User: How can a small helical protein cover a largely nonpolar surface that is edged with exposed backbone and positive charges? The target is a peptidase MA-like domain-containing protein from Chloroflexota.

Target: MTAKITSATLLDAHKRIAQLSISAELAAIVDKRGTTIEFSNLISGGFTLNVINRIFVDPHLQDSASFDWLVCILAHEFCHVKQGYWVDSVEQELICYQLQARVCAEIGLDGGRQIYDRFLPLDPKKPSDLETALKYIIELAGGSVPTQTIYKSLPKFQPTGAADNFGAALKQLSAAGLAGIQSLQLLRSK

Starting minibinder: SDDDDAGLSDDEKLEKRLKFFVKPVLDEKIAILEIGAQYADDNGDDDLKESLEAQTDAVTALRNSV

Structure prediction before any mutation:
């Protein structure tokens, strides 16, 4: 089974992730899942939805000069596919950013290291470190209202029960959907 | 395709990007609701099944209006 990728650039990024010892397992998991990976007009660098089994990537990363950025951003999203959760959390994002920092180091992307290395010493099981991680994540979100709203509302830890995960996922997706719809309504009312 | 972006204002480009964010978010919510409805059906919980199907229909209508 292979990932469903029609873009040559995304196919090349997937191959690059598969070549790195630190991320080869992630590429194999994405292939086993048959995840669809596509460029889309998103408001963020990357976005993973595990139930519909899709990764969406910012089309601005198609530029060949951005290939190393694409590789490390896509590896972050592959980390979410390995996690497989329906609900995002600060804990899970910290783990993915730590993986992303290691990928940046392996491929020699100094700009990525400058951004992501500060996640490496944080402990995903320590609440105060998750507070620090969340602060860093919000700083990265930039000017996107739906993105900042989503990150500000993340639970610190991953819910552990199946019923809790179902309800938490619906709540999280409703909040993200509402934030996007409210931004659309404001834009359309101008 | 990027052909539709020709001549679009910054606000029109942002509207398009917001729609492309919201639609898949609602698709994920629909998929989760459908899994829940199937689980309720498998367990003979007709009231829960009907509730989740009604929510699915409402979210689908919202998704199609975006």
């Amino acid at each position: 089974m292979t990932a469903k990728i029609t873009s040559a650039t995304l196919l090349d990024a997937h191959k690059r992730i598969a070549q790195l010892s630190i991320s080869a397992e992630l590429a194999a998991i994405v292939d086993k899942r048959g995840t669809t990976i596509e460029f889309s007009n998103l408001i963020s660098g990357g976005f993973t939805l595990n139930v519909i089994n899709r990764i969406f990537v910012d089309p601005h990363l198609q530029d060949s000069a951005s290939f190393d950025w694409l590789v490390c951003i896509l590896a972050h999203e592959f980390c979410h596919v390995k996690q497989g959760y329906w609900v995002d959390s600060v804990e899970q994002e910290l783990i993915c950013y730590q993986l992303q920092a290691r990928v940046c180091a392996e491929i020699g992307l100094d700009g990525g290291r400058q951004i992501y290395d500060r996640f490496l010493p944080l402990d995903p099981k320590k609440p105060s470190d998750l507070e620090t991680a969340l602060k860093y994540i919000i700083e990265l979100a930039g000017g996107s209202v739906p993105t900042q709203t989503i990150y500000k509302s993340l639970p610190k830890f991953q819910p552990t029960g199946a019923a809790d995960n179902f309800g938490a996922a619906l709540k999280q997706l409703s909040a993200a959907g509402l934030a996007g719809i409210q931004s659309l309504q404001l834009l359309r009312s101008k | 395709s990027d052909d539709d972006d020709a001549g679009l204002s910054d606000d029109e480009k942002l509207e398009k990007r917001l729609k492309f964010f919201v639609k898949p978010v609602l698709d994920e919510k629909i998929a989760i609701l459908e899994i829940g409805a199937q689980y309720a059906d498998d367990n003979g919980d007709d009231d829960l099944k009907e509730s989740l199907e009604a929510q699915t229909d409402a979210v689908t209508a919202l998704r199609n209006s975006v």

Advisor: The binder lays its first helix along that surface, from the target's L187 to its W86. Every structure and effect on binding here is a computed estimate, not a measurement. Each round makes substitutions in the reference, the best binder so far.

User: What do K19R and V22I do?

Advisor: The calculation favors them, and they become the reference. I22 keeps valine's contacts with target G180 and I181 and also reaches L184, so its extra carbon may improve the packing. R19, like the lysine, lies against L184 near the like-charged R188. Neither substitution is tested alone.

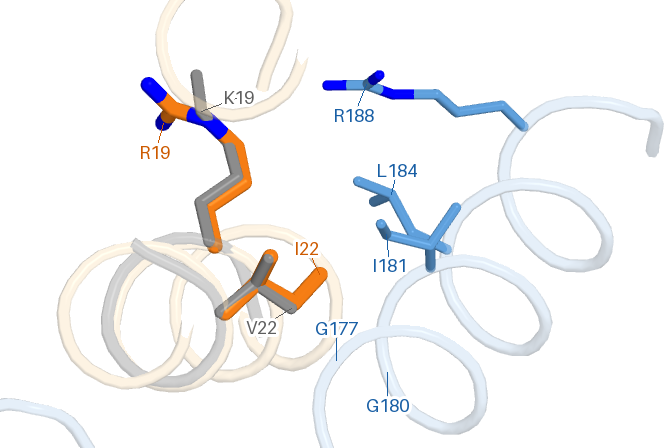
V22I and K19R near target G180, I181, L184 and R188, with old side chains gray, new ones orange and target residues blue. Each close-up shows one of several predicted models, with close polar atoms joined by dashes; some don't hold up in repeat predictions, and the text doesn't count them.

User: What about F20M with D27P?

Advisor: This pair is strongly disfavored and yields no reliable pose. Binder F20 rests on target N41, while D27 only grazes target I52. Proline within a helix removes a backbone hydrogen bond, a plausible cause, though losing the ring may also matter.

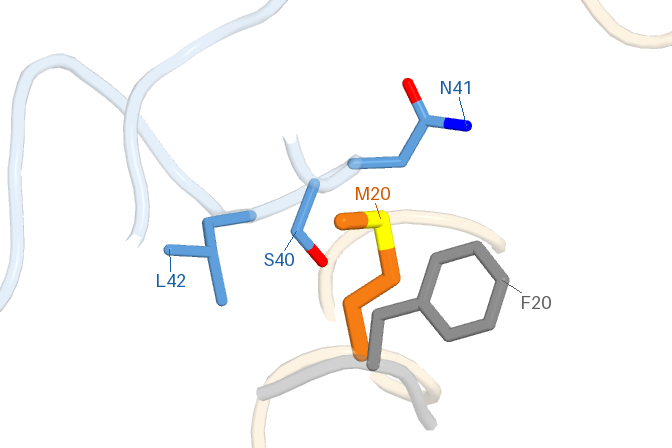
F20M overlaid on the reference pose, beside target S40, N41 and L42.

User: And F21L with I35F?

Advisor: Predicted binding is much weaker, and the binder's placement becomes uncertain. Its F21 sits among target I43, F47, I150 and A176, a nonpolar pocket that leucine may underfill. Its I35 meets target W86, where a ring could be too bulky.

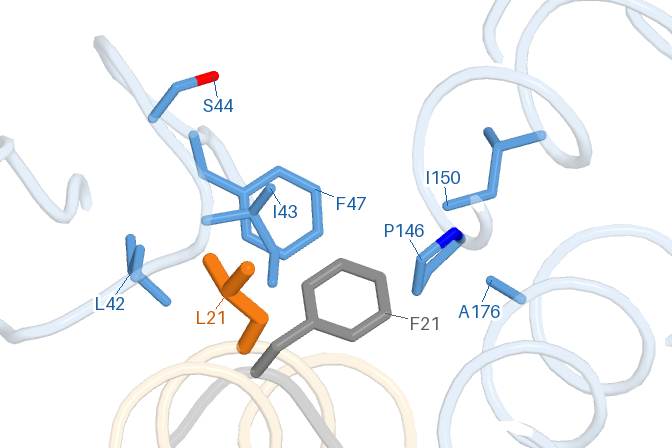
F21L overlaid on the reference pose, among target I43, F47, I150 and A176.

User: How do E15M and R17I fare?

Advisor: The calculation heavily disfavors them and finds no dependable pose. In the reference, E15 forms a salt bridge with target R188, and R17 hydrogen-bonds to the backbone of target L42 and I43. Neither nonpolar replacement can supply those interactions.

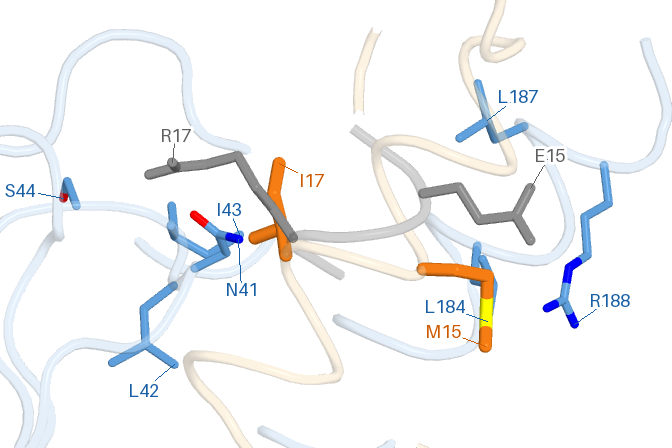
R17I and E15M overlaid on the reference pose, near target L42, I43 and R188.

User: What happens with D11E and L14I?

Advisor: They are predicted to bind far more weakly. Both positions still touch target L187, but the salt bridge from position 11 to target K190 disappears. The longer acid may misplace its charge, and isoleucine is less suited to a helix than leucine.

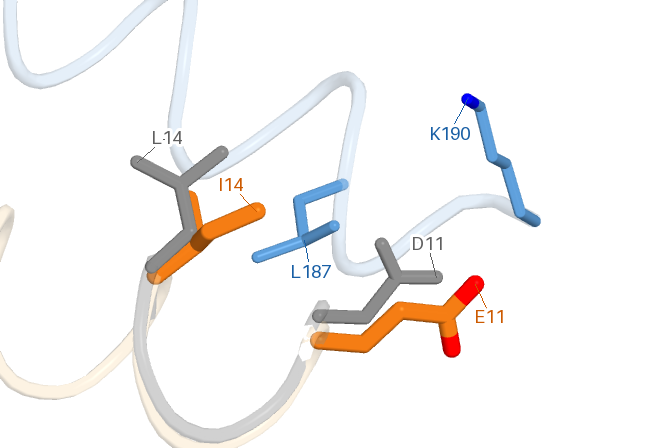
D11E and L14I beside target L187 and K190.

User: What of E28M and A31V?

Advisor: They are sharply disfavored, with no trustworthy pose. Binder E28 packs against target L49, V51 and L173 while hydrogen-bonding to the backbone of N50, V51 and I52. Methionine cannot replace that carboxylate, and valine may crowd the target loop that A31 just brushes.

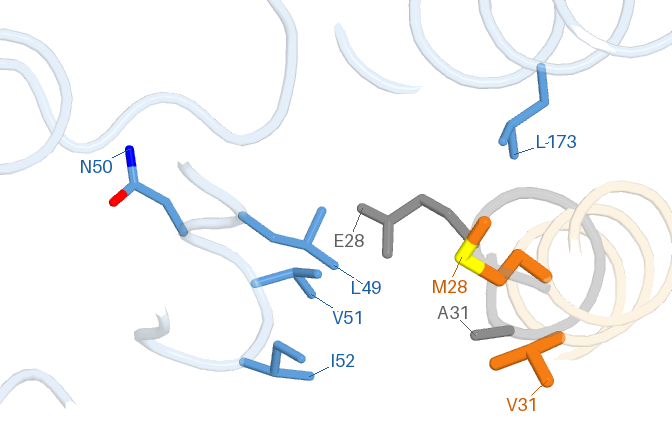
E28M and A31V near target L49, N50, V51, I52 and L173.

User: And E15D with S51D?

Advisor: This design is predicted to bind more tightly and becomes the reference. D15 keeps the salt bridge to target R188 and the contact with L184, though it no longer packs against the arginine. Binder position 51, in the second helix, has no stable target contact before or after. The contacts do not explain the gain.

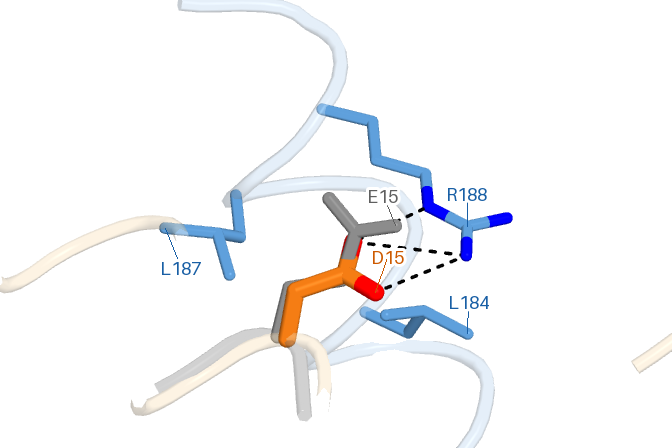
E15D beside target L184, L187 and R188.

User: What do V25T and I32V do?

Advisor: The calculation disfavors them by a wide margin. Binder position 25 loses target F47 and L173, keeping A176. The shorter V32 loses target W86 and picks up A169 and L173. Its new neighbors may not compensate for leaving the tryptophan.

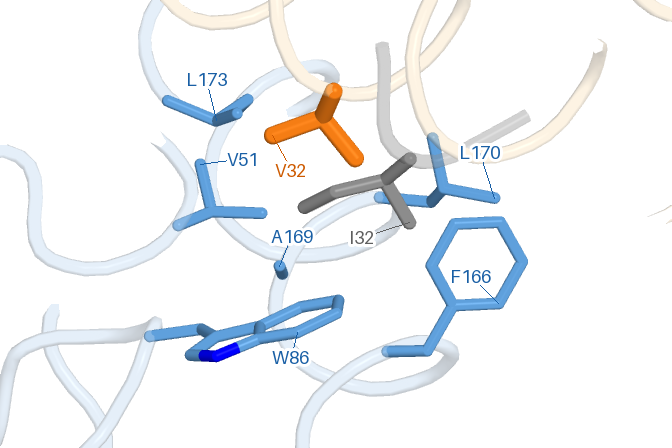
I32V among target V51, W86, F166, A169, L170 and L173.

User: How about S1Q and A31K?

Advisor: Much weaker binding is predicted, without a settled pose. Binder S1 has no persistent contact in this reference, whereas A31 now lies against target V51. A long, charged lysine probably fits poorly there.

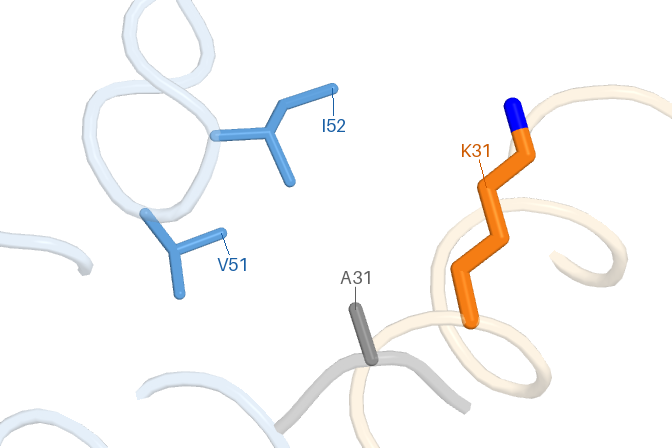
A31K overlaid on the reference pose, beside target V51 and I52.

User: What follows from R17T and L18W?

Advisor: Both together are strongly disfavored. T17 keeps target N41 and L42 and adds I43, while W18 keeps S183 and L184 and adds G180. The contacts do not explain the decline, although tryptophan may be too large against this target helix.

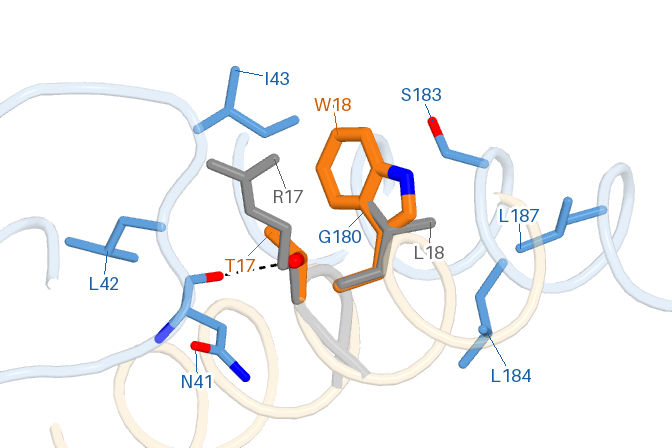
L18W and R17T near target N41, L42, I43, G180, S183 and L184.

User: And D15E with L62Y?

Advisor: The pair is predicted to bind much more weakly. E15 keeps target L184 but loses the bridge to R188, and Y62 touches target I181 as leucine did. Glutamate formed that bridge in earlier references, so suspicion falls partly on the bulky tyrosine in the binder's second helix.

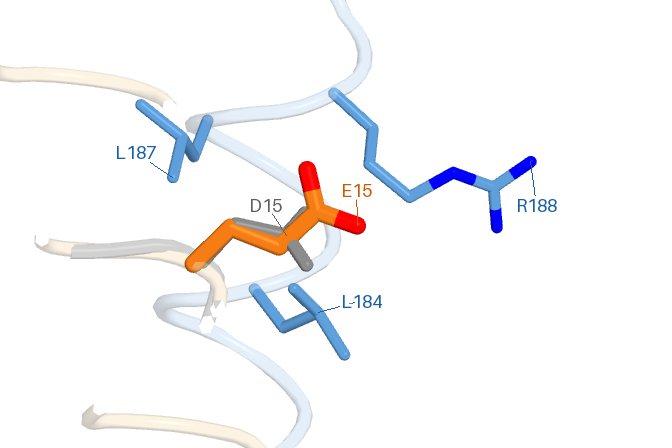
D15E beside target L184, L187 and R188.

User: What about P24T with V25T?

Advisor: The calculation favors this pair, making it the reference. T24 stays on target F56, and T25 keeps L173 and A176 but loses F47. Nearby, binder F20 gains target S40 and F56, R17 regains I43, and F21 loses P146. Removing proline may let the helix settle differently. Since V25T also appeared in a disfavored pair, its effect may depend on its partner, or I32V may have caused that loss.

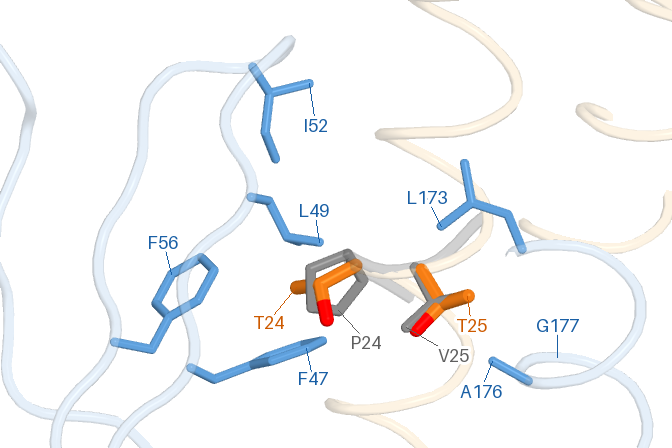
V25T and P24T near target F47, F56, L173 and A176.

User: How do D15Q and E28I fare?

Advisor: They are heavily disfavored, and no convincing pose emerges. Glutamine removes the charge that pairs with target R188, while isoleucine cannot hydrogen-bond to the target's N50–I52 backbone. As with E28M, a nonpolar side chain probably leaves that loop unsatisfied.

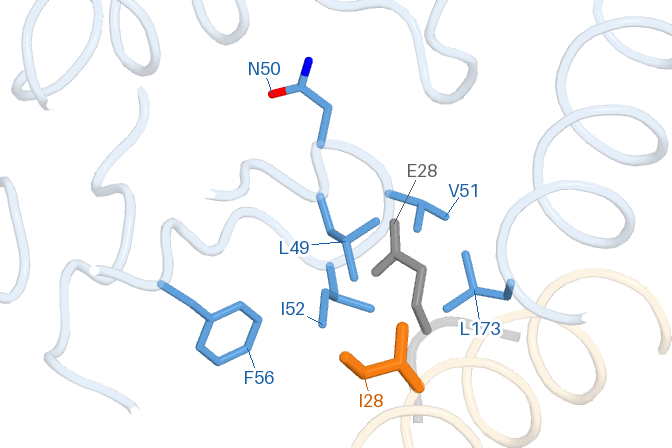
E28I overlaid on the reference pose, near target L49, N50, V51, I52 and L173.

User: What happens with D15R and F21I?

Advisor: Predicted binding weakens greatly, and the pose is unreliable. R15 would put a positive charge beside target R188. Isoleucine replaces the ring seated among target F47, I150, A176 and G180 and, like leucine, may leave a gap.

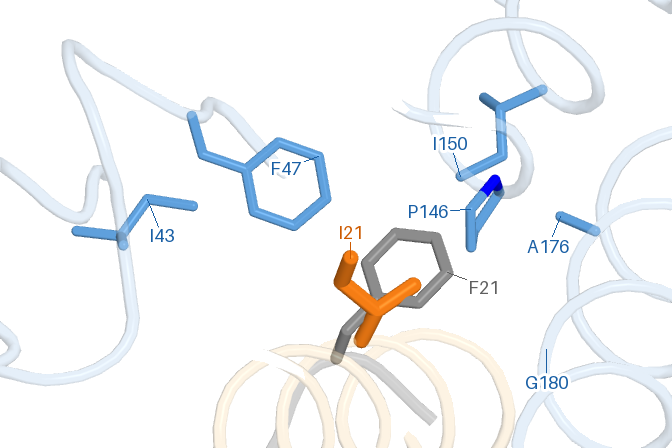
F21I overlaid on the reference pose, among target F47, I150, A176 and G180.

User: And F20Y with L62W?

Advisor: The calculation strongly disfavors them. Y20 hydrogen-bonds to target S40 and keeps L42 but loses N41 and F56. W62 still touches target I181, while binder E28 loses its bond to the N50 backbone. Either larger side chain might displace the binder.

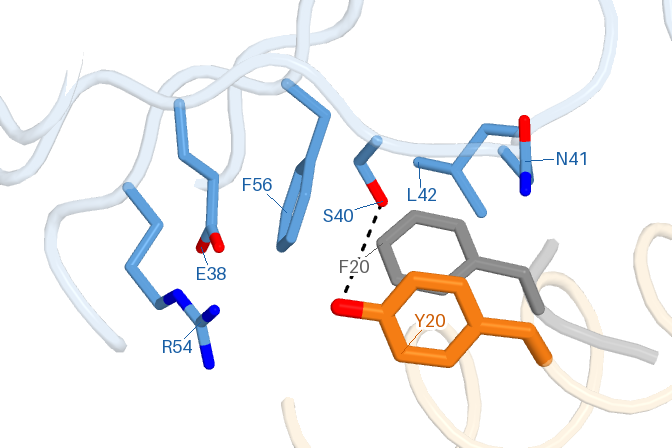
F20Y near target S40, N41, L42 and F56.

User: Which design is best overall?

Advisor: It is the one carrying E15D, K19R, V22I, P24T, V25T and S51D. It is predicted to bind far more tightly than the start, with a confidently modelled interface.

Final sequence: SDDDDAGLSDDEKLDKRLRFFIKTTLDEKIAILEIGAQYADDNGDDDLKEDLEAQTDAVTALRNSV

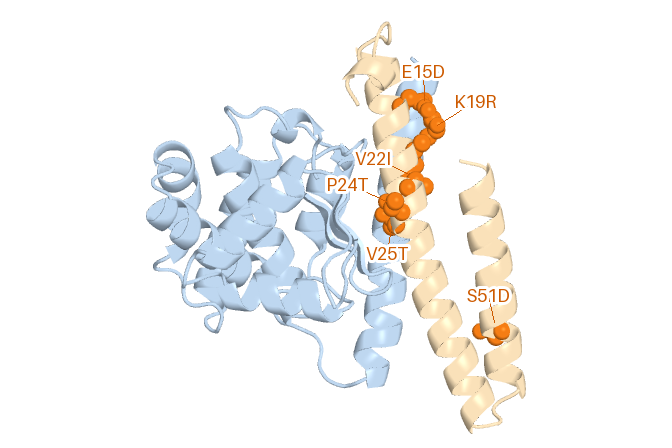
The final complex, with the target pale blue, the binder pale orange and side chains that differ from the start as orange spheres.

User: What does this target want from a binder?

Advisor: The predictions favor a nonpolar helical face with precisely placed acids, though paired substitutions leave each residue's role an inference. The binder's core contacts are phenylalanine at 20 on target S40–L42 and F56, phenylalanine at 21 by F47 and I150, leucine at 18 and isoleucine at 22 against L184, and isoleucine at 32 and 35 against W86. Threonines at 24 and 25 are favored together.

For polar contacts, the predictions favor glutamate at binder 28 for the target's N50–I52 backbone, aspartates at 11 and 15 for K190 and R188, and arginine at 17 along N41–I43. They argue against removing those acids, shrinking binder positions 21 or 32, adding bulk at 18, 31 or 62, and putting proline within the binding helix.